The target is a nuclear transport factor 2 family protein from Mesorhizobium.

Target sequence: MFDAESVVTSYCRAWFDPEAEERRRLLFTSFEPQGTYIDPTVHISGAEALLQHIDQVLKARPGFWLERTTLVDVHHDFLRFGWVQRGENGFRGTDSMDMCRVSKEGKLSLVVGFFGPFRAMPNP

Starting minibinder sequence: MTEREKMEKKLKEKIEELDEELDNGMSPVDAYIKLMGFRIKNPNSGLQDKSDKYQEEILELIRER

Backbone model:
Amino acid sequence: MFDAESVVTSYCRAWFDPEAEERRRLLFTSFEPQGTYIDPTVHISGAEALLQHIDQVLKARPGFWLERTTLVDVHHDFLRFGWVQRGENGFRGTDSMDMCRVSKEGKLSLVVGFFGPFRAMPNP
Amino acid sequence: MTEREKMEKKLKEKIEELDEELDNGMSPVDAYIKLMGFRIKNPNSGLQDKSDKYQEEILELIRER
Repeated sequence: MFDAESVVTSYCRAWFDPEAEERRRLLFTSFEPQGTYIDPTVHISGAEALLQHIDQVLKARPGFWLERTTLVDVHHDFLRFGWVQRGENGFRGTDSMDMCRVSKEGKLSLVVGFFGPFRAMPNP
Repeated sequence: MTEREKMEKKLKEKIEELDEELDNGMSPVDAYIKLMGFRIKNPNSGLQDKSDKYQEEILELIRER
């Protein structure tokens, strides 16, 4: 049985676990080796490249972690969840969201991130 | 100068710096990366709304490119 919460938890932890070997393990258990990651700032192919990007983010953002703001919502082979960047001294970034595709092996094959809240409709 | 006023000045100066760099050809993606680095290093719960608003402005520029 596919456990979407477990996969997403492992994937998210891969972004901030303090141990580089553990980040690698978490990513390779949750994300396809040939998977694609896209957010407003980068387009990355492959888990090795994503791991390198994660290392760069942690270097640029000491003390960073991800906090899940929602449970995982799943239908067919797609899922979504909310998250926010955190940092020491109470830093809380803007609400963000990932939409993902899940492979037949139960790993994320596509992750598309959107930063910031949904864009509100203008007032009449 | 109070601590809040120092933090407001620091944020204002960063925003002005990034606006000038954007005007001089810095990509909105690079501006976003620099802003996030600044925000993590300079947590400021009293100015969160201003920082969020500016971040959204940069994201709008990214959407337009």

All structures and outcomes here are computed rather than measured, with the effect of each sequence change inferred from how a prediction model rates the interface.

## Design 1

What happens when R39Y and Q48A are made in the starting binder? Predicted affinity decreases, and the starting sequence remains the parent. There, Arg39 in helix 2 rests against the target's Phe91, while Gln48 in helix 3 hydrogen-bonds to the backbone of the target's Arg92. Alanine's side chain cannot make that bond, which may matter, but the variant has no reliable predicted placement to confirm it.

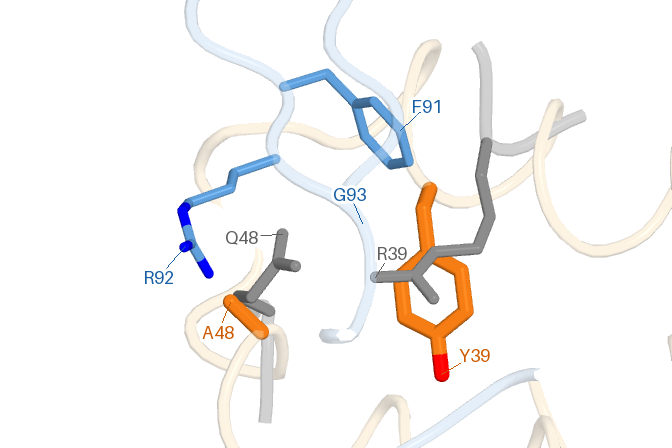
R39Y and Q48A near the target's Phe91, Arg92 and Gly93, with old side chains in gray, new ones in orange and target residues in blue. These views use one predicted model apiece and draw its polar contacts as dashes; a bond that most other predictions lack is treated as absent in the text.

## Design 2

How does the parent respond to I40L, E60D and R63F? The variant ranks worse and is dropped. The parent's Ile40, in helix 2, lies against the target's Arg61 and Phe91, and its Glu60, in helix 3, forms a salt bridge with the target's Arg119, which Arg63 also touches. Leucine branches differently and aspartate has less reach, either of which could offset the relief of removing a like charge beside Arg119. The new binding mode is uncertain.

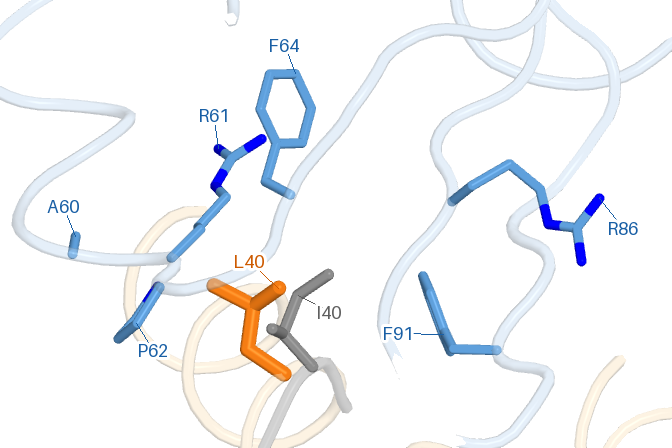
I40L, overlaid on the parent's pose, near the target's Arg61, Pro62 and Phe91.

## Design 3

Where do P43K, Q55R and I62G leave the binder? It is inferior by the score, so the parent stays. The parent's loop residue Pro43 meets the target's Asn89 and Phe91. In helix 3, Gln55 hydrogen-bonds to the target's Thr94 and Ile62 covers the target's Pro40. The swaps remove a rigid ring, a neutral hydrogen-bonding group and a nonpolar side chain all at once, and the model cannot dock the result convincingly.

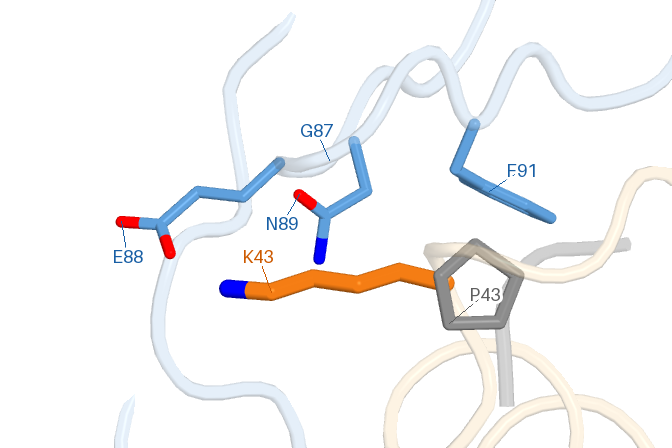
P43K, superimposed on the parent's pose, beside the target's Asn89 and Phe91.

## Design 4

What follows from I40P, K41R and D52E? Predicted affinity falls, and none is kept. Proline in place of Ile40 probably disturbs helix 2 where it meets the target's Arg61 and Phe91. The other swaps preserve charge: the parent's Lys41 has no consistent partner, and its Asp52, in helix 3, lies against the target's Thr94. Proline is the natural suspect, though no dependable complex emerges to show it.

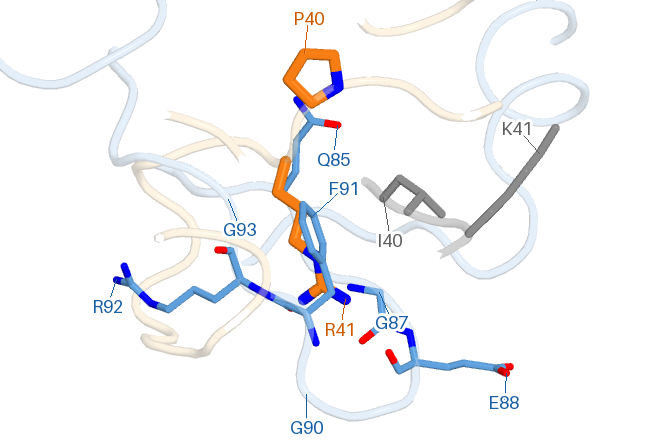
I40P and K41R, laid onto the parent's pose, near the target's Gly87, Glu88 and Phe91.

## Design 5

How does the pair R39P and L59N fare? It ranks below the parent and is set aside. Proline at the binder's position 39 removes a backbone hydrogen-bond donor from helix 2, next to the target's Phe91. In helix 3, Leu59 sits on the target's Pro40 and Phe115, a nonpolar patch that asparagine would likely suit poorly. Both explanations are tentative, since the variant's position is unresolved.

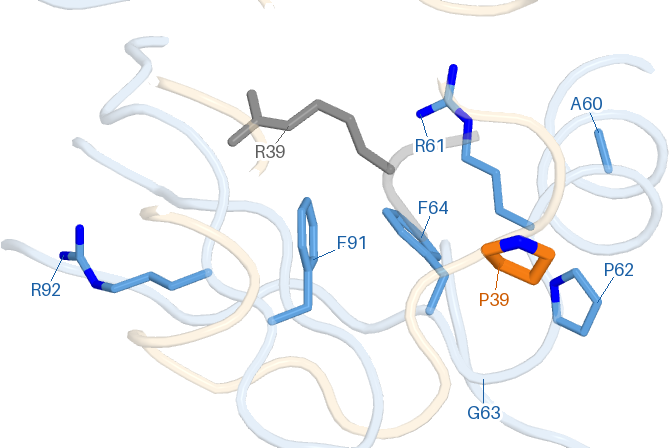
R39P, overlaid on the parent's pose, with the target's Arg61, Phe91 and Arg92.

## Design 6

What is the effect of E8L, I15V and R65A? The design ranks worse, finds no convincing pose, and is discarded. The parent's Glu8 and Ile15, in helix 1, make no lasting contact with the target, whereas its terminal Arg65 hydrogen-bonds to the backbone of the target's Pro40. Losing that bond may be the cost, but an indirect effect through the binder's fold is also possible.

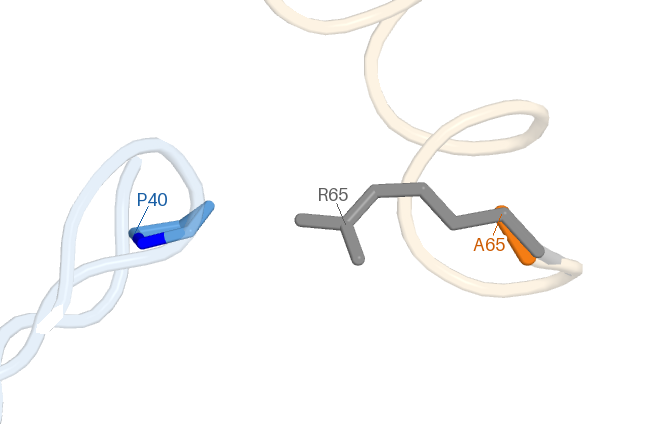
R65A, placed on the parent's pose, next to the target's Pro40.

## Design 7

How do Y32F, K41L and L59I compare with the parent? They lower predicted affinity and are not retained. The parent's Tyr32, in helix 2, leans on the target's Thr41 and Phe115, and Leu59 touches Phe115 too; Lys41 has no regular contact. Phenylalanine lacks only a hydroxyl and isoleucine is an isomer of leucine, yet the modelled complex becomes unreliable. Fine details of shape or hydrogen bonding may count here.

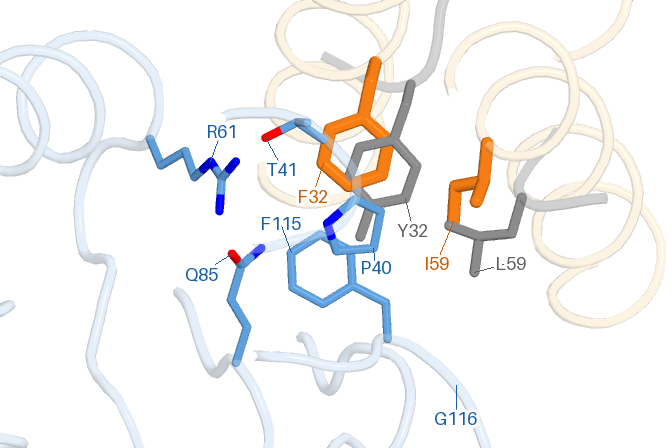
Y32F and L59I with the target's Pro40, Thr41, Gln85 and Phe115.

## Design 8

What do Q48R and L59K do together? The result is inferior by the score, with no well-defined pose, and the parent stands. Arginine replaces the binder's glutamine that bonds to the backbone of the target's Arg92, bringing like charges together. Lysine puts a charge where Leu59 covers the target's Pro40 and Phe115. Since asparagine and isoleucine also appear in lower-ranked designs, that patch may favor leucine's shape as well as its nonpolar character.

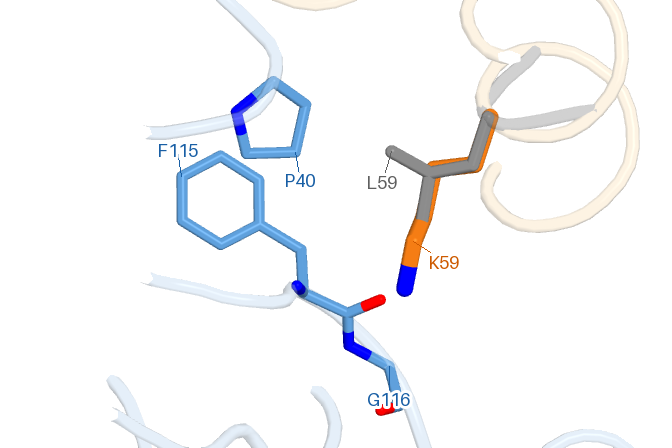
L59K, superimposed on the parent's pose, facing the target's Pro40, Phe115 and Gly116.

## Design 9

Where does a design with M36D, R39M and Q48D rank? It ranks lower, and the swaps are abandoned. The parent's Met36, in helix 2, only grazes the target's Arg61, Gln85 and Phe91. Aspartate might pair with that arginine, but it would crowd a charge against the aromatic ring beside the binder's position 39. At position 48, aspartate cannot donate a hydrogen bond as glutamine can. The model gives no trustworthy arrangement in which to test these ideas.

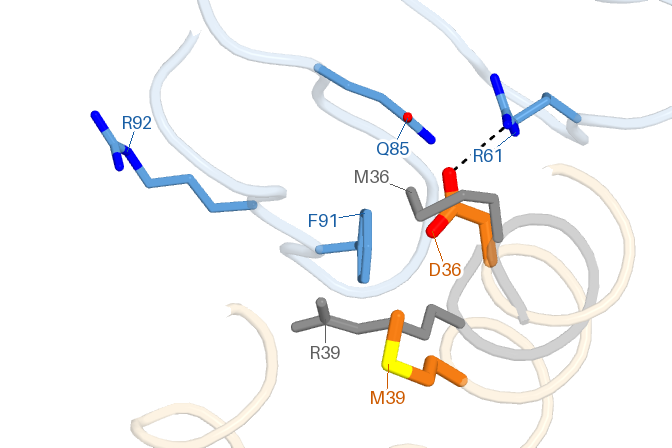
M36D and R39M near the target's Arg61, Gln85, Phe91 and Arg92.

## Design 10

What comes of Q48N, E56Q and R63V? Predicted affinity decreases and the docking is uncertain, leaving the parent unchanged. Asparagine keeps the amide of the binder's Gln48 but may be too short to reach the backbone of the target's Arg92. Further along helix 3, Glu56 brushes the target's Arg119 and Arg63 rests on it. Removing the repulsion between the arginines also removes the long side chain that makes this contact.

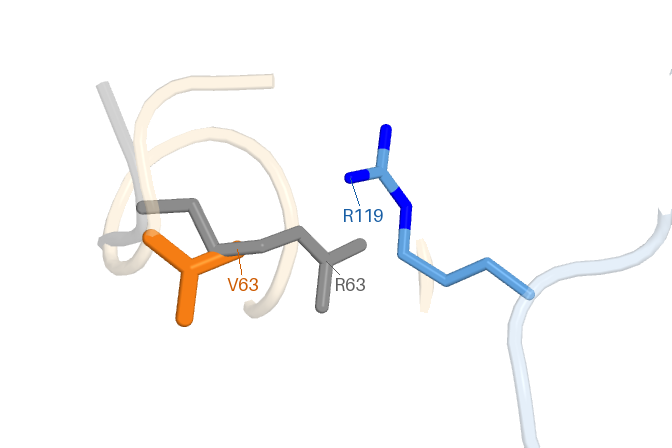
R63V, laid onto the parent's pose, beside the target's Arg119.

## Design 11

How does the binder fare with I33N, I40M and S51M? Predicted affinity increases, and this design becomes the parent. In helix 2, the binder's Ile33 has no stable contact, but Asn33 hydrogen-bonds to the target's Arg61. Flexible Met40 keeps isoleucine's contacts with the target's Arg61 and Phe91 and extends to Phe64 and Gln85. Position 51, in helix 3, has no consistent partner before or after. The helix 2 contacts plausibly explain the gain, though their shares cannot be separated.

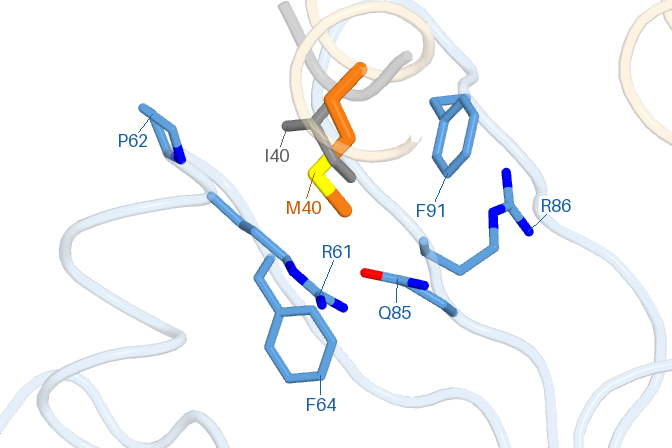
I40M among the target's Arg61, Phe64, Gln85 and Phe91.

## Design 12

What happens with E56P, E60S and R65A? The variant ranks worse, so Design 11 remains the parent. Proline at position 56 risks kinking helix 3, serine cannot preserve Glu60's salt bridge to the target's Arg119, and alanine gives up Arg65's bond to the backbone of the target's Pro40. Any of these could loosen the end of the binder, and its placement on the target becomes doubtful.

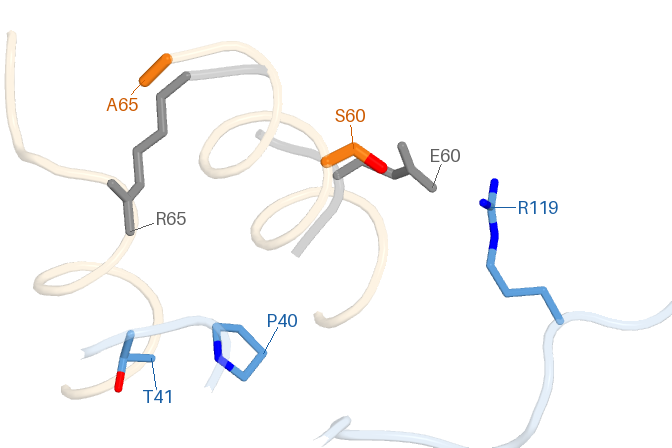
R65A and E60S, overlaid on the parent's pose, with the target's Pro40, Thr41 and Arg119.

## Design 13

What is the outcome of N33Q, M40S and D52H? Predicted affinity drops sharply, and the parent is kept. Glutamine lengthens the binder side chain that bonds to the target's Arg61, and histidine puts a ring where Asp52 meets the target's Thr94. Serine is small and polar, unlikely to fill the space Met40 occupies among the target's Arg61, Phe64, Gln85 and Phe91. That lost packing is a plausible cause, although no credible pose is available to check.

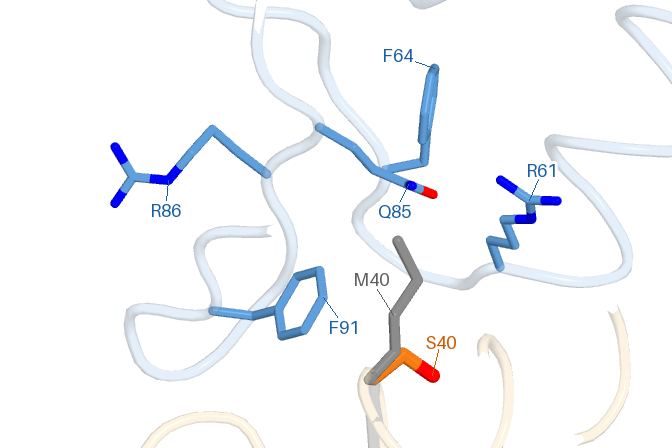
M40S, placed on the parent's pose, near the target's Arg61, Phe64, Gln85 and Phe91.

## Design 14

What do M36I and R39L bring? The design is far superior by the score and takes over as parent. The binder's Met36 contacts the target's Arg61, while Ile36 reaches both Arg61 and Phe91. Leu39 touches Phe91 as Arg39 does, but without the charge. Together they appear to give that ring a better-fitting nonpolar surface.

The interface also shifts. The binder's Tyr32 gains contact with the target's Arg61 and a hydrogen bond to Gln85, and its Pro28 meets the target's Thr41. Meanwhile, Met40 loses the target's Phe64 and Gln85, and Pro43 loses Phe91.

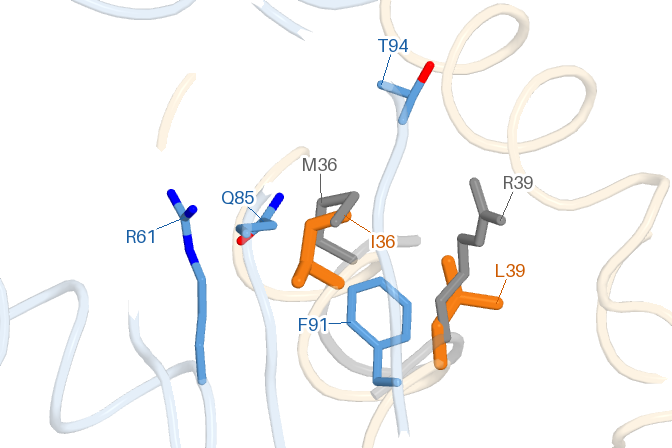
M36I and R39L with the target's Arg61, Gln85, Phe91 and Thr94.

## Design 15

How do L39V and M51Y affect the ranking? The design ranks worse and is not carried forward. The binder's Val39 still touches the target's Phe91. Where Met51 only skims the target's Phe91 and Arg92, Tyr51 presses on Phe91, Gly93 and Thr94. However, the binder's Tyr32 loses its hydrogen bond to the target's Gln85, and Gln55's bond to Thr94 moves off the backbone. The bulkier ring or shorter valine may unsettle the fit despite the added contacts.

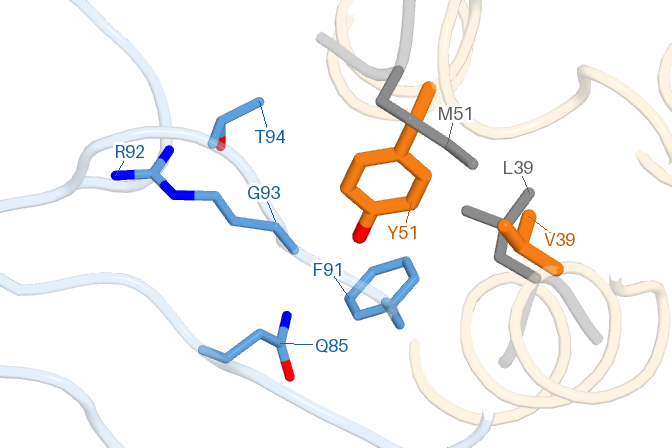
M51Y and L39V around the target's Phe91, Gly93 and Thr94.

## Design 16

What results from K14V, P28K and V29A? Predicted affinity rises, making this the new parent. The binder's position 14, in helix 1, has no regular target contact with either residue. Early in helix 2, Lys28 lies against the target's Thr41 just as Pro28 does, while Ala29 trades valine's firmer contact with Thr41 for a light touch on Thr41 and Val42. These contacts do not clearly explain the improvement.

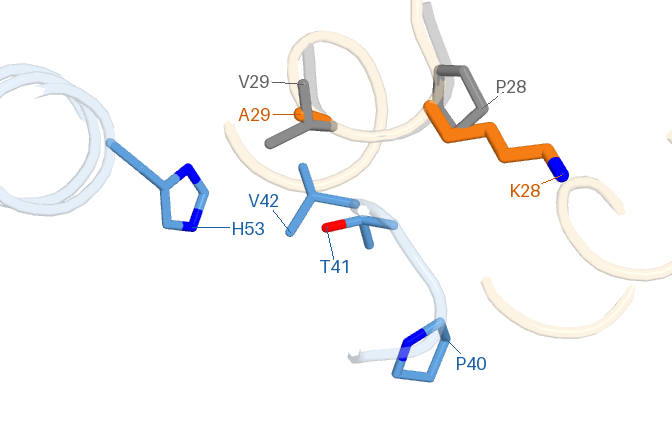
V29A and P28K near the target's Pro40, Thr41, Val42 and His53.

## Design 17

How does the parent respond to M40I, S45P and K53E? The variant ranks better and is adopted. Restored to the binder, Ile40 keeps Met40's contacts with the target's Arg61, Pro62, Gly87 and Phe91, along with the backbone hydrogen bond to Asn89, and adds Glu88. Neither position 45, in the loop, nor position 53, in helix 3, contacts the target consistently before or after. Isoleucine may suit its altered surroundings, or Pro45 may stiffen the loop; no swap is tested alone.

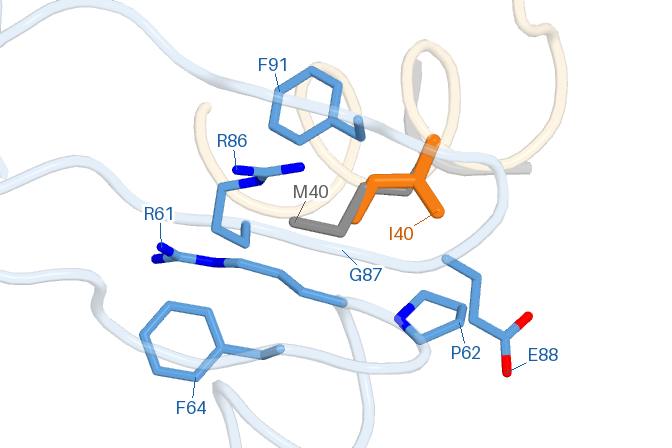
M40I among the target's Arg61, Pro62, Gly87, Glu88 and Phe91.

## What the target favors

Design 17 is the best overall, ranking far above the start with a confidently predicted interface. It carries K14V, P28K, V29A, I33N, M36I, R39L, S45P, S51M and K53E.

Final sequence: MTEREKMEKKLKEVIEELDEELDNGMSKADAYNKLIGFLIKNPNPGLQDKMDEYQEEILELIRER

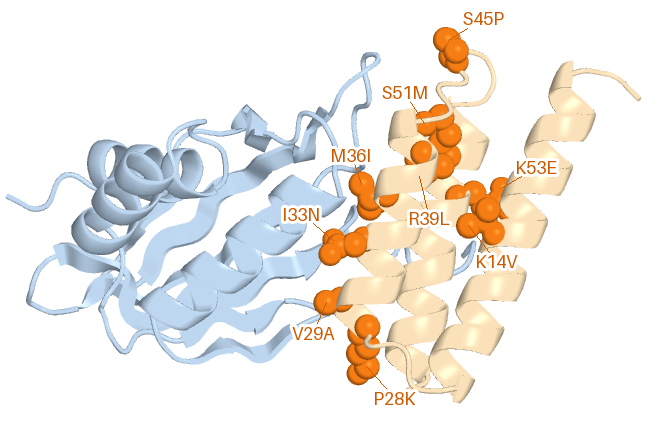
The final complex, with the target in pale blue, the binder in pale orange and side chains that differ from the start as orange spheres.

Because the swaps come in groups, preferences at single positions are inferences. In helix 2, the predictions favor nonpolar side chains around the target's Phe91 and Arg61: isoleucine at 36, leucine at 39, and isoleucine or methionine at 40. Beside them, the binder's Tyr32 and Asn33 supply hydrogen bonds to the target's Gln85 and Arg61.

In helix 3, the favored binder keeps Gln48 and Gln55 bonded to the backbone of the target's Arg92 and Thr94, and Met51 against the target's Phe91. Its Leu59 covers the target's Pro40 and Phe115, and its Glu60 pairs with the target's Arg119.

The predictions disfavor designs with proline within these helices at 39, 40 or 56, polar replacements at 36, 40 or 59, or any tested substitute for Gln48. Even conservative swaps, such as leucine at 40 or isoleucine at 59, occur in lower-ranked designs, suggesting that shape matters alongside chemistry.